A minibinder against Mycoplasmopsis Cas2

The binder covered one face of a helix and the neighboring strand on the CRISPR-associated endoribonuclease Cas2 from Mycoplasmopsis. This surface offered hydrophobic side chains, accessible backbone groups and a polar, basic rim.

Target sequence: MIIKSRQMRIILMYDIYNDETYKDSSNKFRNHLISLGYYMLQYSVYTKCIGSHTMYKYEINKVKKRLPYKANIRVFLITEDQYKKMDLLSGKKSNNELISEKEKYIEL

Starting binder: MSERKRVLANLLRLEYALAAARGEAEPLPEEVFEEVAENVDEEEAMEKAEEAVELLEQMAREGLVDTPRAQRAFRRLKRRAERLRRQ

Here is the predicted structure of the unmutated complex.
Amino acid sequence: MIIKSRQMRIILMYDIYNDETYKDSSNKFRNHLISLGYYMLQYSVYTKCIGSHTMYKYEINKVKKRLPYKANIRVFLITEDQYKKMDLLSGKKSNNELISEKEKYIEL
Amino acid sequence: MSERKRVLANLLRLEYALAAARGEAEPLPEEVFEEVAENVDEEEAMEKAEEAVELLEQMAREGLVDTPRAQRAFRRLKRRAERLRRQ
Repeated sequence: MIIKSRQMRIILMYDIYNDETYKDSSNKFRNHLISLGYYMLQYSVYTKCIGSHTMYKYEINKVKKRLPYKANIRVFLITEDQYKKMDLLSGKKSNNELISEKEKYIEL
Repeated sequence: MSERKRVLANLLRLEYALAAARGEAEPLPEEVFEEVAENVDEEEAMEKAEEAVELLEQMAREGLVDTPRAQRAFRRLKRRAERLRRQ
């Protein structure tokens, strides 16, 4: 085990007011998050591992550059270790989730 | 779509697919990565493509680019990105 700065995990969730006028806003914000290196955890919930808690404000500033019109967006930081303990109470893990436990310690 | 943007889209697709195969991401429609690439200009596309190559190199060093198909795809995309940098 490598002892370095504690890896952190950003959890971002949003609810964009969904009418015909704002449908493109959701896709544009999703695309913005993907361009910043976020992974979709589930619909409208995105996540990104960062190397330390001090990177959080820089990441949030990047997200804020292209916010959707009229949305409720919440974001918070947990440790990567806490993230790995997330329970899946319903739904199905992919086979690769069961195989990939070791890769969760990457420094990205 | 330009070659820079096509290379970017394919690099993002590869990196995201590897994360999804590890269960770290839900799959996205294939067109998302092309849409992402279309929304950046040529210089940003080159910059982001280089960042994606650096990420995939790190993933490869950690054994996360672990199938022959993924390794071939990354090698091809890296060569294309390097060629485009020289132009």

From the binder's first helix and the following loop, Glu15, Tyr16, Ala19 and Ala25 gathered around target Tyr39, while Tyr16 and Glu26 hydrogen-bonded to the backbone of target Met40. Binder Leu28, Val32, Phe33 and Val36 lay along the target helix between Arg30 and Ser35, with binder Glu35 and Lys48 adding polar links. All structures and outcomes here were computed, and none was measured at the bench.

1. R13Y+A17G+N39E was predicted to stabilize the complex and became the current lead. Binder Arg13 had lacked a steady partner, whereas Tyr13 lay against target Lys104 and Tyr105, and Gly17 grazed Tyr105. Binder Glu39 turned a marginal contact with target Asn31 into packing and a hydrogen bond. Either the aromatic surface or the longer acidic side chain could have helped, but neither was tested alone.

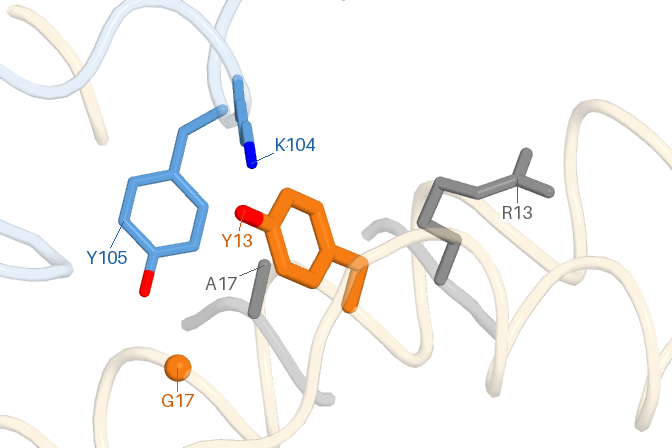
R13Y and A17G beside target Lys104 and Tyr105, with old side chains gray, new ones orange and target residues blue. Each close-up shows one of several predicted models, with close polar atoms joined by dashes; only those that persist from model to model count as bonds in the text.

2. E26M was predicted to destabilize the complex severely. Binder Glu26 had rested against target Met40 and paired with it backbone to backbone, and the mutant could not be placed reliably. Methionine can make the same backbone bond, so the glutamate side chain itself probably mattered, perhaps through its charge.

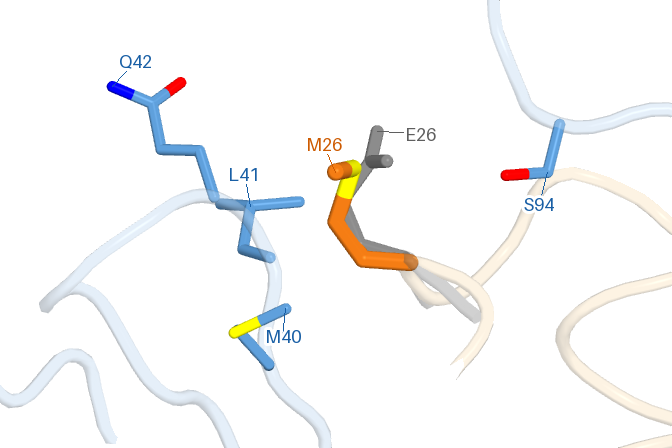
E26M overlaid on the earlier pose, near target Met40, Leu41, Gln42 and Ser94.

3. For E26K+L28P+K48S, the prediction was a large destabilization, with no dependable binding mode. The substitutions reversed the charge beside target Met40, replaced the leucine spanning target Ile34 and Met40, and shortened the lysine that reached the backbone of target Ser35. Proline may also have distorted the binder's loop, but these effects could not be separated.

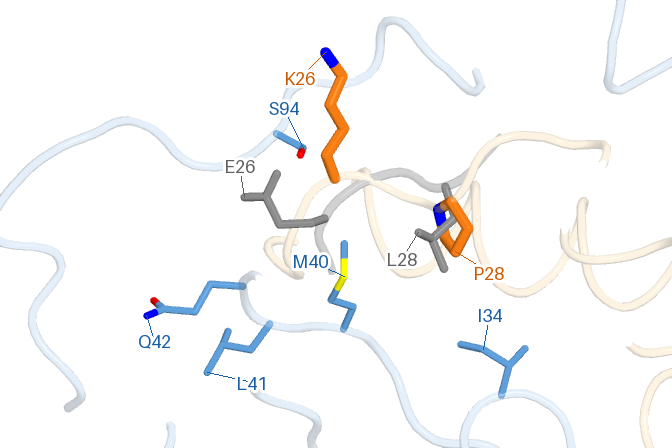
E26K and L28P on the earlier pose, with target Ile34, Met40, Leu41 and Gln42.

4. N10M+P27S+K48L strongly destabilized the modelled complex. Binder Asn10 had made no consistent contact and Pro27 only brushed target Met40, while Lys48 donated a hydrogen bond to the backbone of target Ser35. A leucine side chain cannot supply that bond, and serine may have loosened the loop, though the mutant's placement was too uncertain to check either idea.

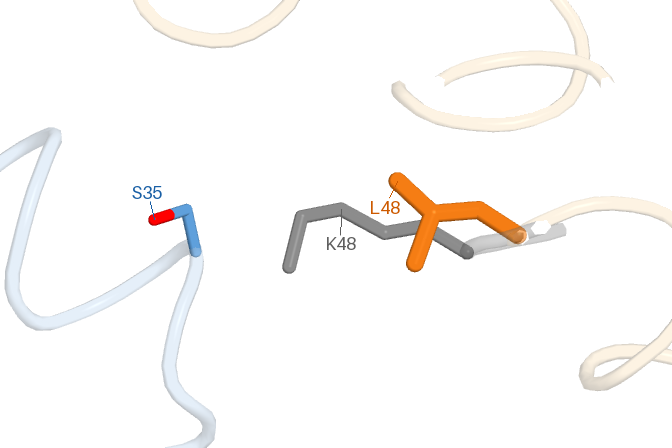
K48L superimposed on the earlier pose, next to target Ser35.

5. R22L+V36Y was predicted to make the complex much less stable, and its arrangement was unresolved. Binder Arg22 had no regular partner, but Val36 sat against Asn31, Ile34 and Ser35 of the target helix. Tyrosine was plausibly too bulky for that seat, although R22L may have contributed.

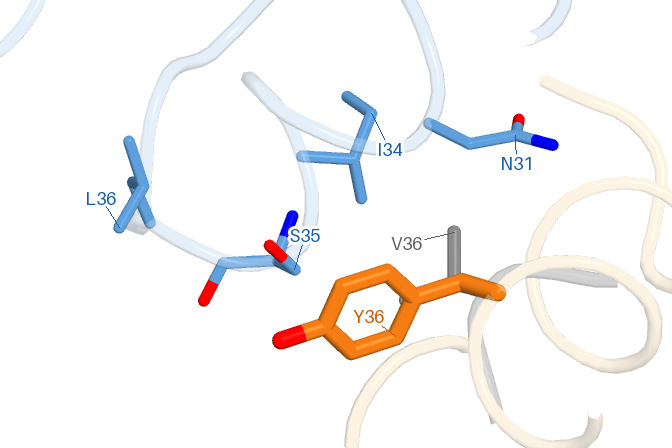
V36Y on the earlier pose, among target Asn31, Ile34, Ser35 and Leu36.

6. With E15N+V32E, computed stability fell sharply and no trustworthy pose emerged. Binder Glu15 had both touched and hydrogen-bonded to target Tyr39, which the shorter asparagine might not reach. Binder Val32 had leaned on target Arg30. A glutamate there could in principle pair with the arginine, but that possibility did not rescue this mutant.

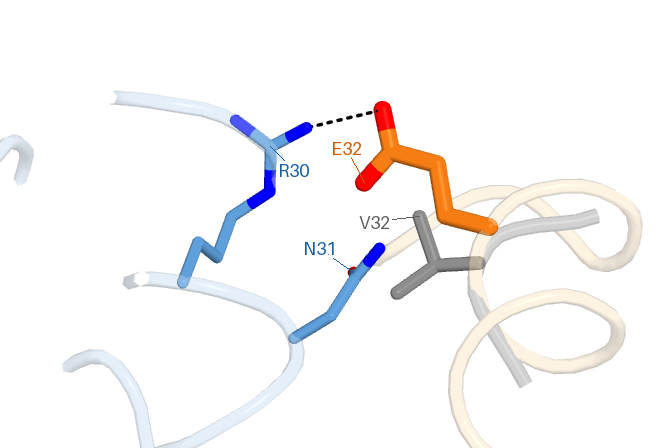
V32E beside target Arg30 and Asn31.

7. E30L+F33L was also predicted to destabilize the complex greatly. Binder Glu30 had only skimmed target Lys104, whereas Phe33 covered target Ile34. The mutant had no reliable geometry to inspect, but leucine may have filled the ring's space poorly, or the lost negative charge may have mattered near the lysine.

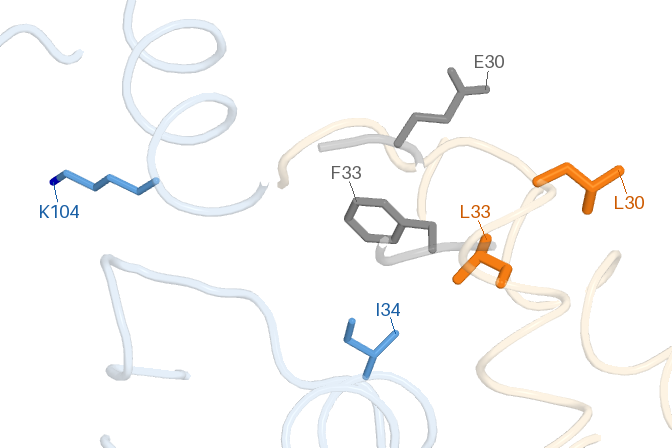
F33L and E30L with target Ile34 and Lys104.

8. V36H alone brought a large predicted destabilization and left the binder's position uncertain. It put a polar ring where a compact aliphatic group had met target Asn31, Ile34 and Ser35. Together with the earlier mutant containing tyrosine here, this suggested that the helices approached too closely to admit a ring.

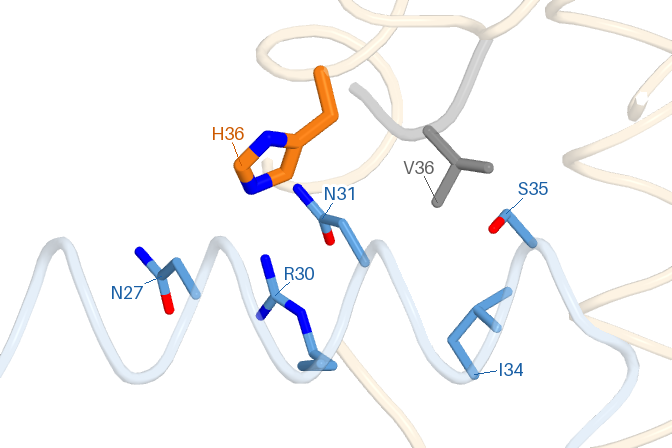
V36H overlaid on the earlier pose, facing target Arg30, Asn31, Ile34 and Ser35.

9. A21L markedly destabilized the predicted complex. Binder Ala21 had made only glancing contact with target Ile99, and the leucine mutant had no well-defined placement. So slight a contact did not explain so large a loss.

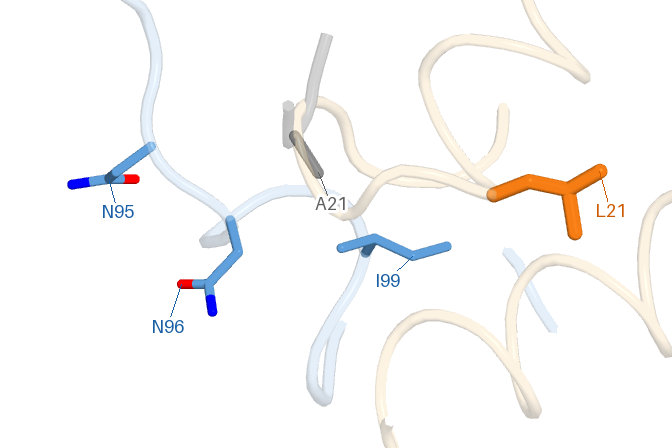
A21L on the earlier pose, near target Asn95, Asn96 and Ile99.

10. E15F+G23S was computed to be far less stable in complex than the current lead, with no convincing pose. Phenylalanine could not keep the hydrogen bond from binder Glu15 to target Tyr39. Binder Gly23 had no lasting contact, but glycine permits turns that serine disfavors, so either substitution could have been responsible.

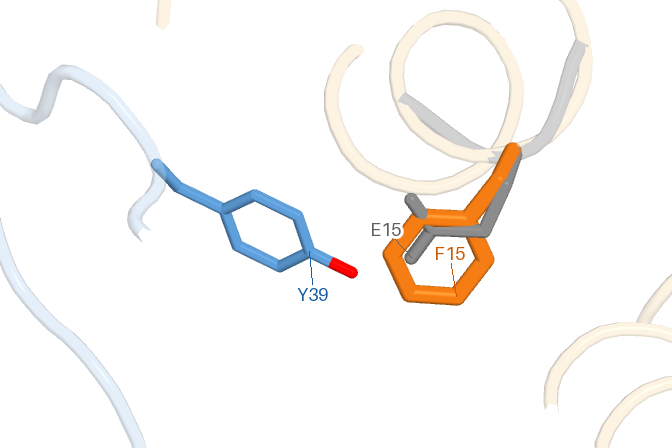
E15F superimposed on the earlier pose, beside target Tyr39.

11. A70L was predicted to stabilize the complex and was carried forward. Ala70, in the binder's fourth helix, had made no steady contact, while Leu70 reached target Ile99. The larger side chain probably buried additional hydrophobic surface. Elsewhere, binder Glu39 gained a backbone hydrogen bond to target Arg66.

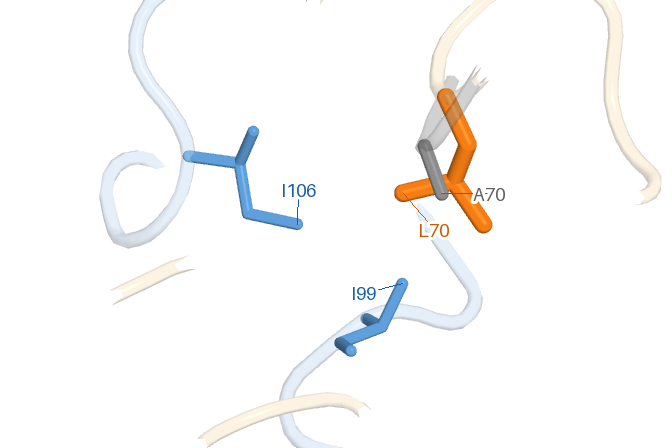
A70L with target Ile99 and Ile106.

12. E24D+E26R+L28Y heavily destabilized the modelled complex. Binder Asp24 remained peripheral, and Arg26 kept the backbone bond to target Met40 while extending to Leu41 and Gln42. Binder Tyr28 retained the leucine's partners, added target Arg30 and hydrogen-bonded to target Tyr46. Binder Tyr16 also gained a bond to the backbone of target Tyr38, but Glu39 lost a salt bridge that the current lead made with target Lys28. Contacts were mostly gained, so they did not readily account for the result.

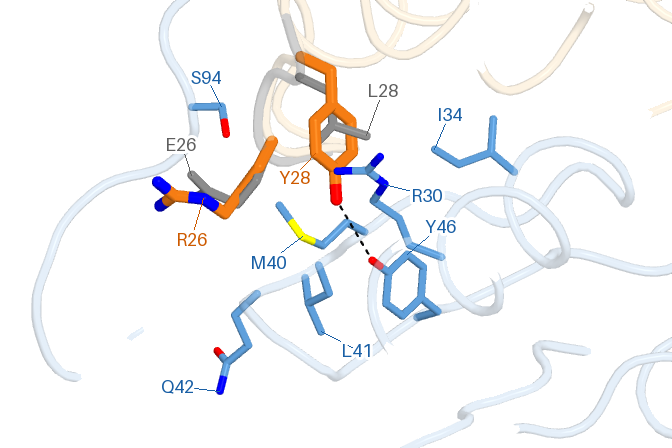
E26R and L28Y among target Arg30, Ile34, Met40, Leu41, Gln42 and Tyr46.

13. R69K left predicted stability essentially unchanged and was not kept. Unlike binder Arg69, which had no settled partner, the lysine lay against target Glu103, and binder Leu77 picked up target Leu108. These additions apparently offered little net benefit.

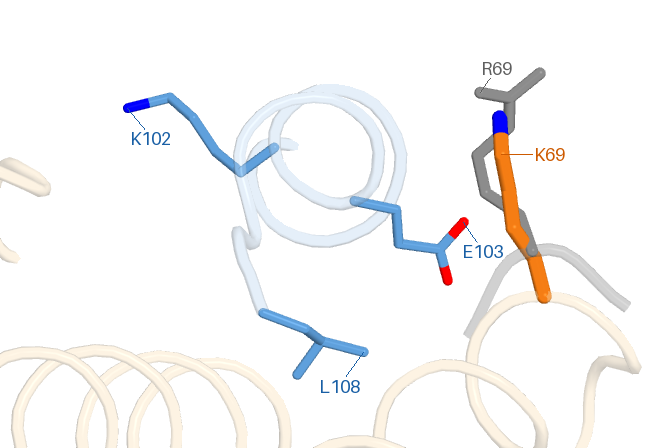
R69K near target Lys102, Glu103 and Leu108.

14. E26R by itself was predicted to destabilize the complex drastically. The pairing with target Met40 could no longer be modelled with confidence. Methionine and arginine had now each been costly alone at binder position 26, which pointed to the loss of glutamate more than to the arrival of a positive charge.

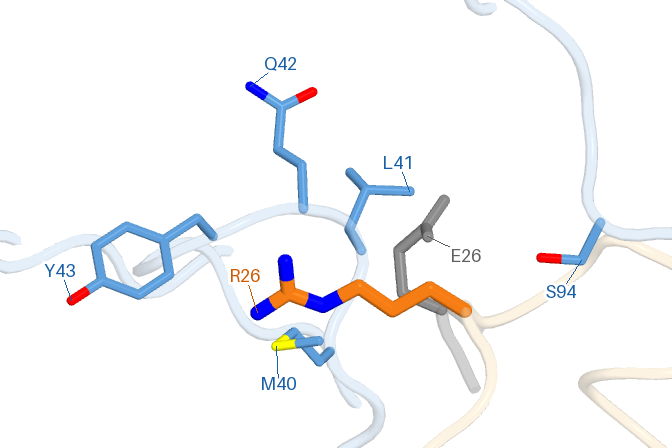
E26R on the earlier pose, alongside target Met40, Leu41, Gln42 and Tyr43.

15. A20V+V32Q caused a steep drop in computed stability, and the binder found no clear position. Its Ala20 had lightly touched target Ser94 and Leu98, where a branched side chain might crowd. Glutamine, like glutamate earlier, replaced the small nonpolar contact with target Arg30 by a longer polar group, but neither was tested alone.

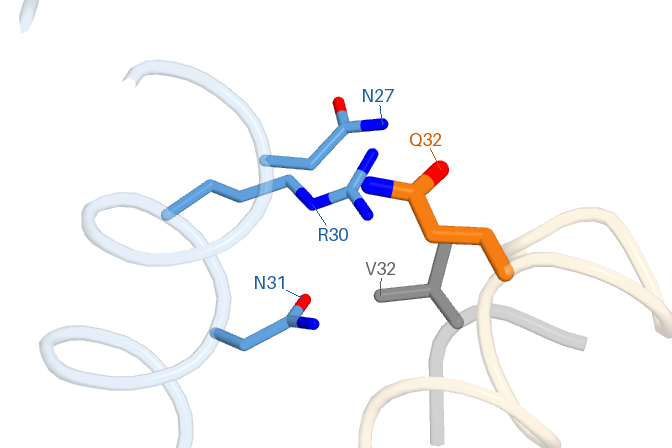
V32Q overlaid on the earlier pose, with target Asn27, Arg30 and Asn31.

16. A25M+P27N+E39Y was predicted to be strongly destabilizing and gave no credible pose. In the binder's loop, Ala25 had fitted against target Tyr39, and Pro27 had grazed Met40 and Ser94. Binder Glu39 had linked target Lys28, Asn31 and Arg66. Tyrosine could not preserve the salt bridge to Lys28, though disturbing the loop may have cost as much.

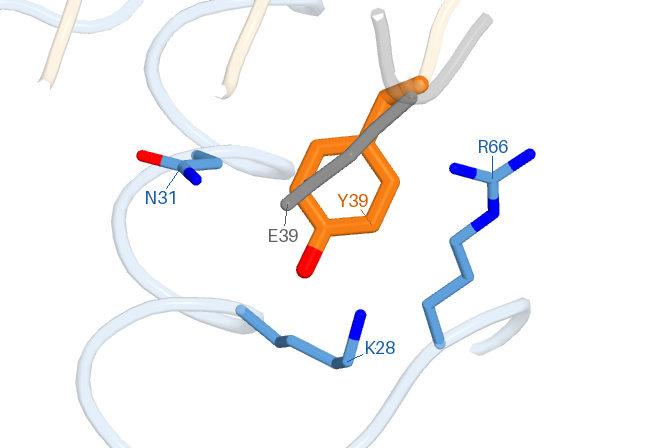
E39Y on the earlier pose, near target Lys28, Asn31 and Arg66.

17. R69V neither stabilized nor destabilized the predicted complex appreciably, so the current lead stood. Binder Val69 met target Ile106, where arginine had made no steady contact. Binder Glu44 formed a salt bridge with target Arg66, and binder Asp66 and Leu70 engaged target Lys102. As with lysine, new contacts brought no clear advantage, suggesting a tolerant position.

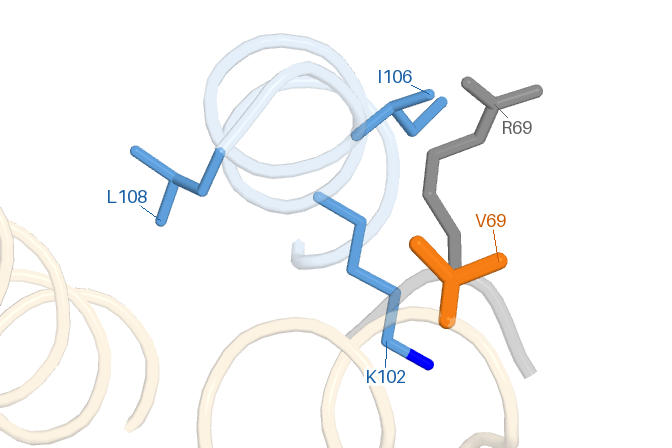
R69V beside target Lys102, Ile106 and Leu108.

18. A21R+L55R was predicted to stabilize the complex and became the current lead. Binder Arg21 lay against target Asn96, as alanine had. Binder Leu55 had brushed target Tyr39, whereas Arg55 sat near target Lys48, normally an unfavorable pairing of charges. Binder Pro27 gained packing with target Ser94, and binder Glu44 a salt bridge with target Arg66. The binder's own Lys48 moved its hydrogen bond from the backbone of target Ser35 to the side chain, and Glu15 lost its bond to target Tyr39. These mixed changes did not clearly explain the gain, but the acceptance of arginine argued against size alone as the problem with A21L.

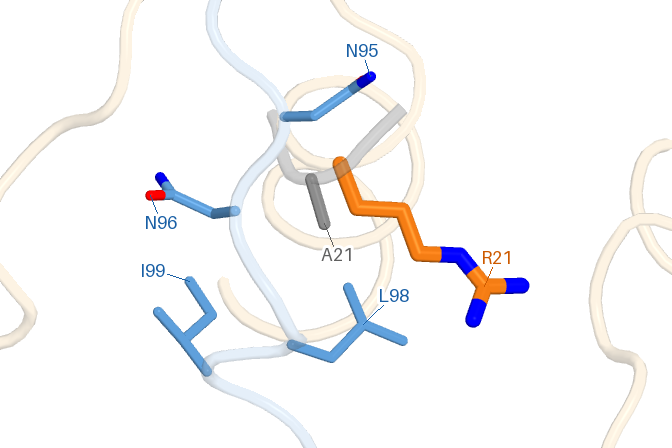
A21R with target Asn95, Asn96, Leu98 and Ile99.

The best design overall carried R13Y+A17G+A21R+N39E+L55R+A70L. It was predicted to form a far more stable complex than the start, with a confidently modelled interface.

Final binder: MSERKRVLANLLYLEYGLAARRGEAEPLPEEVFEEVAEEVDEEEAMEKAEEAVERLEQMAREGLVDTPRLQRAFRRLKRRAERLRRQ

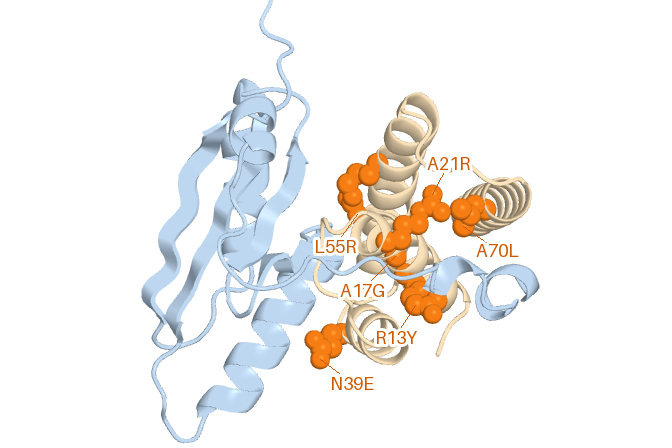
The whole final complex, with the target pale blue, the binder pale orange and side chains that differ from the start as orange spheres.

The predictions favored a binder that held the target's strand and helix together. At the strand, binder Glu15, Tyr16, Ala19 and Ala25 surrounded target Tyr39, and Tyr16 and Glu26 bonded to the backbone of target Met40. At the helix, the preferred binder face was nonpolar, with Leu28 and Phe33 on target Ile34 and compact valines at 32 and 36. Single substitutions supported Glu26 and Val36 directly, while the case for the others rested on contacts or combined substitutions.

Around this core, the models favored acidic binder residues facing basic target residues: Glu35 with Arg30, Glu39 with Lys28, Glu44 with Arg66, Glu51 with Lys62, and Glu30 and Glu34 with Lys104. Leucine was preferred to alanine at binder position 70, although its contact with target Ile99 was not a steady feature of the final model, and position 69 was permissive. On the binder, the predictions argued against replacing Glu26, putting a ring at 36 or leucine at 21, and assuming that extra contacts alone would improve a design.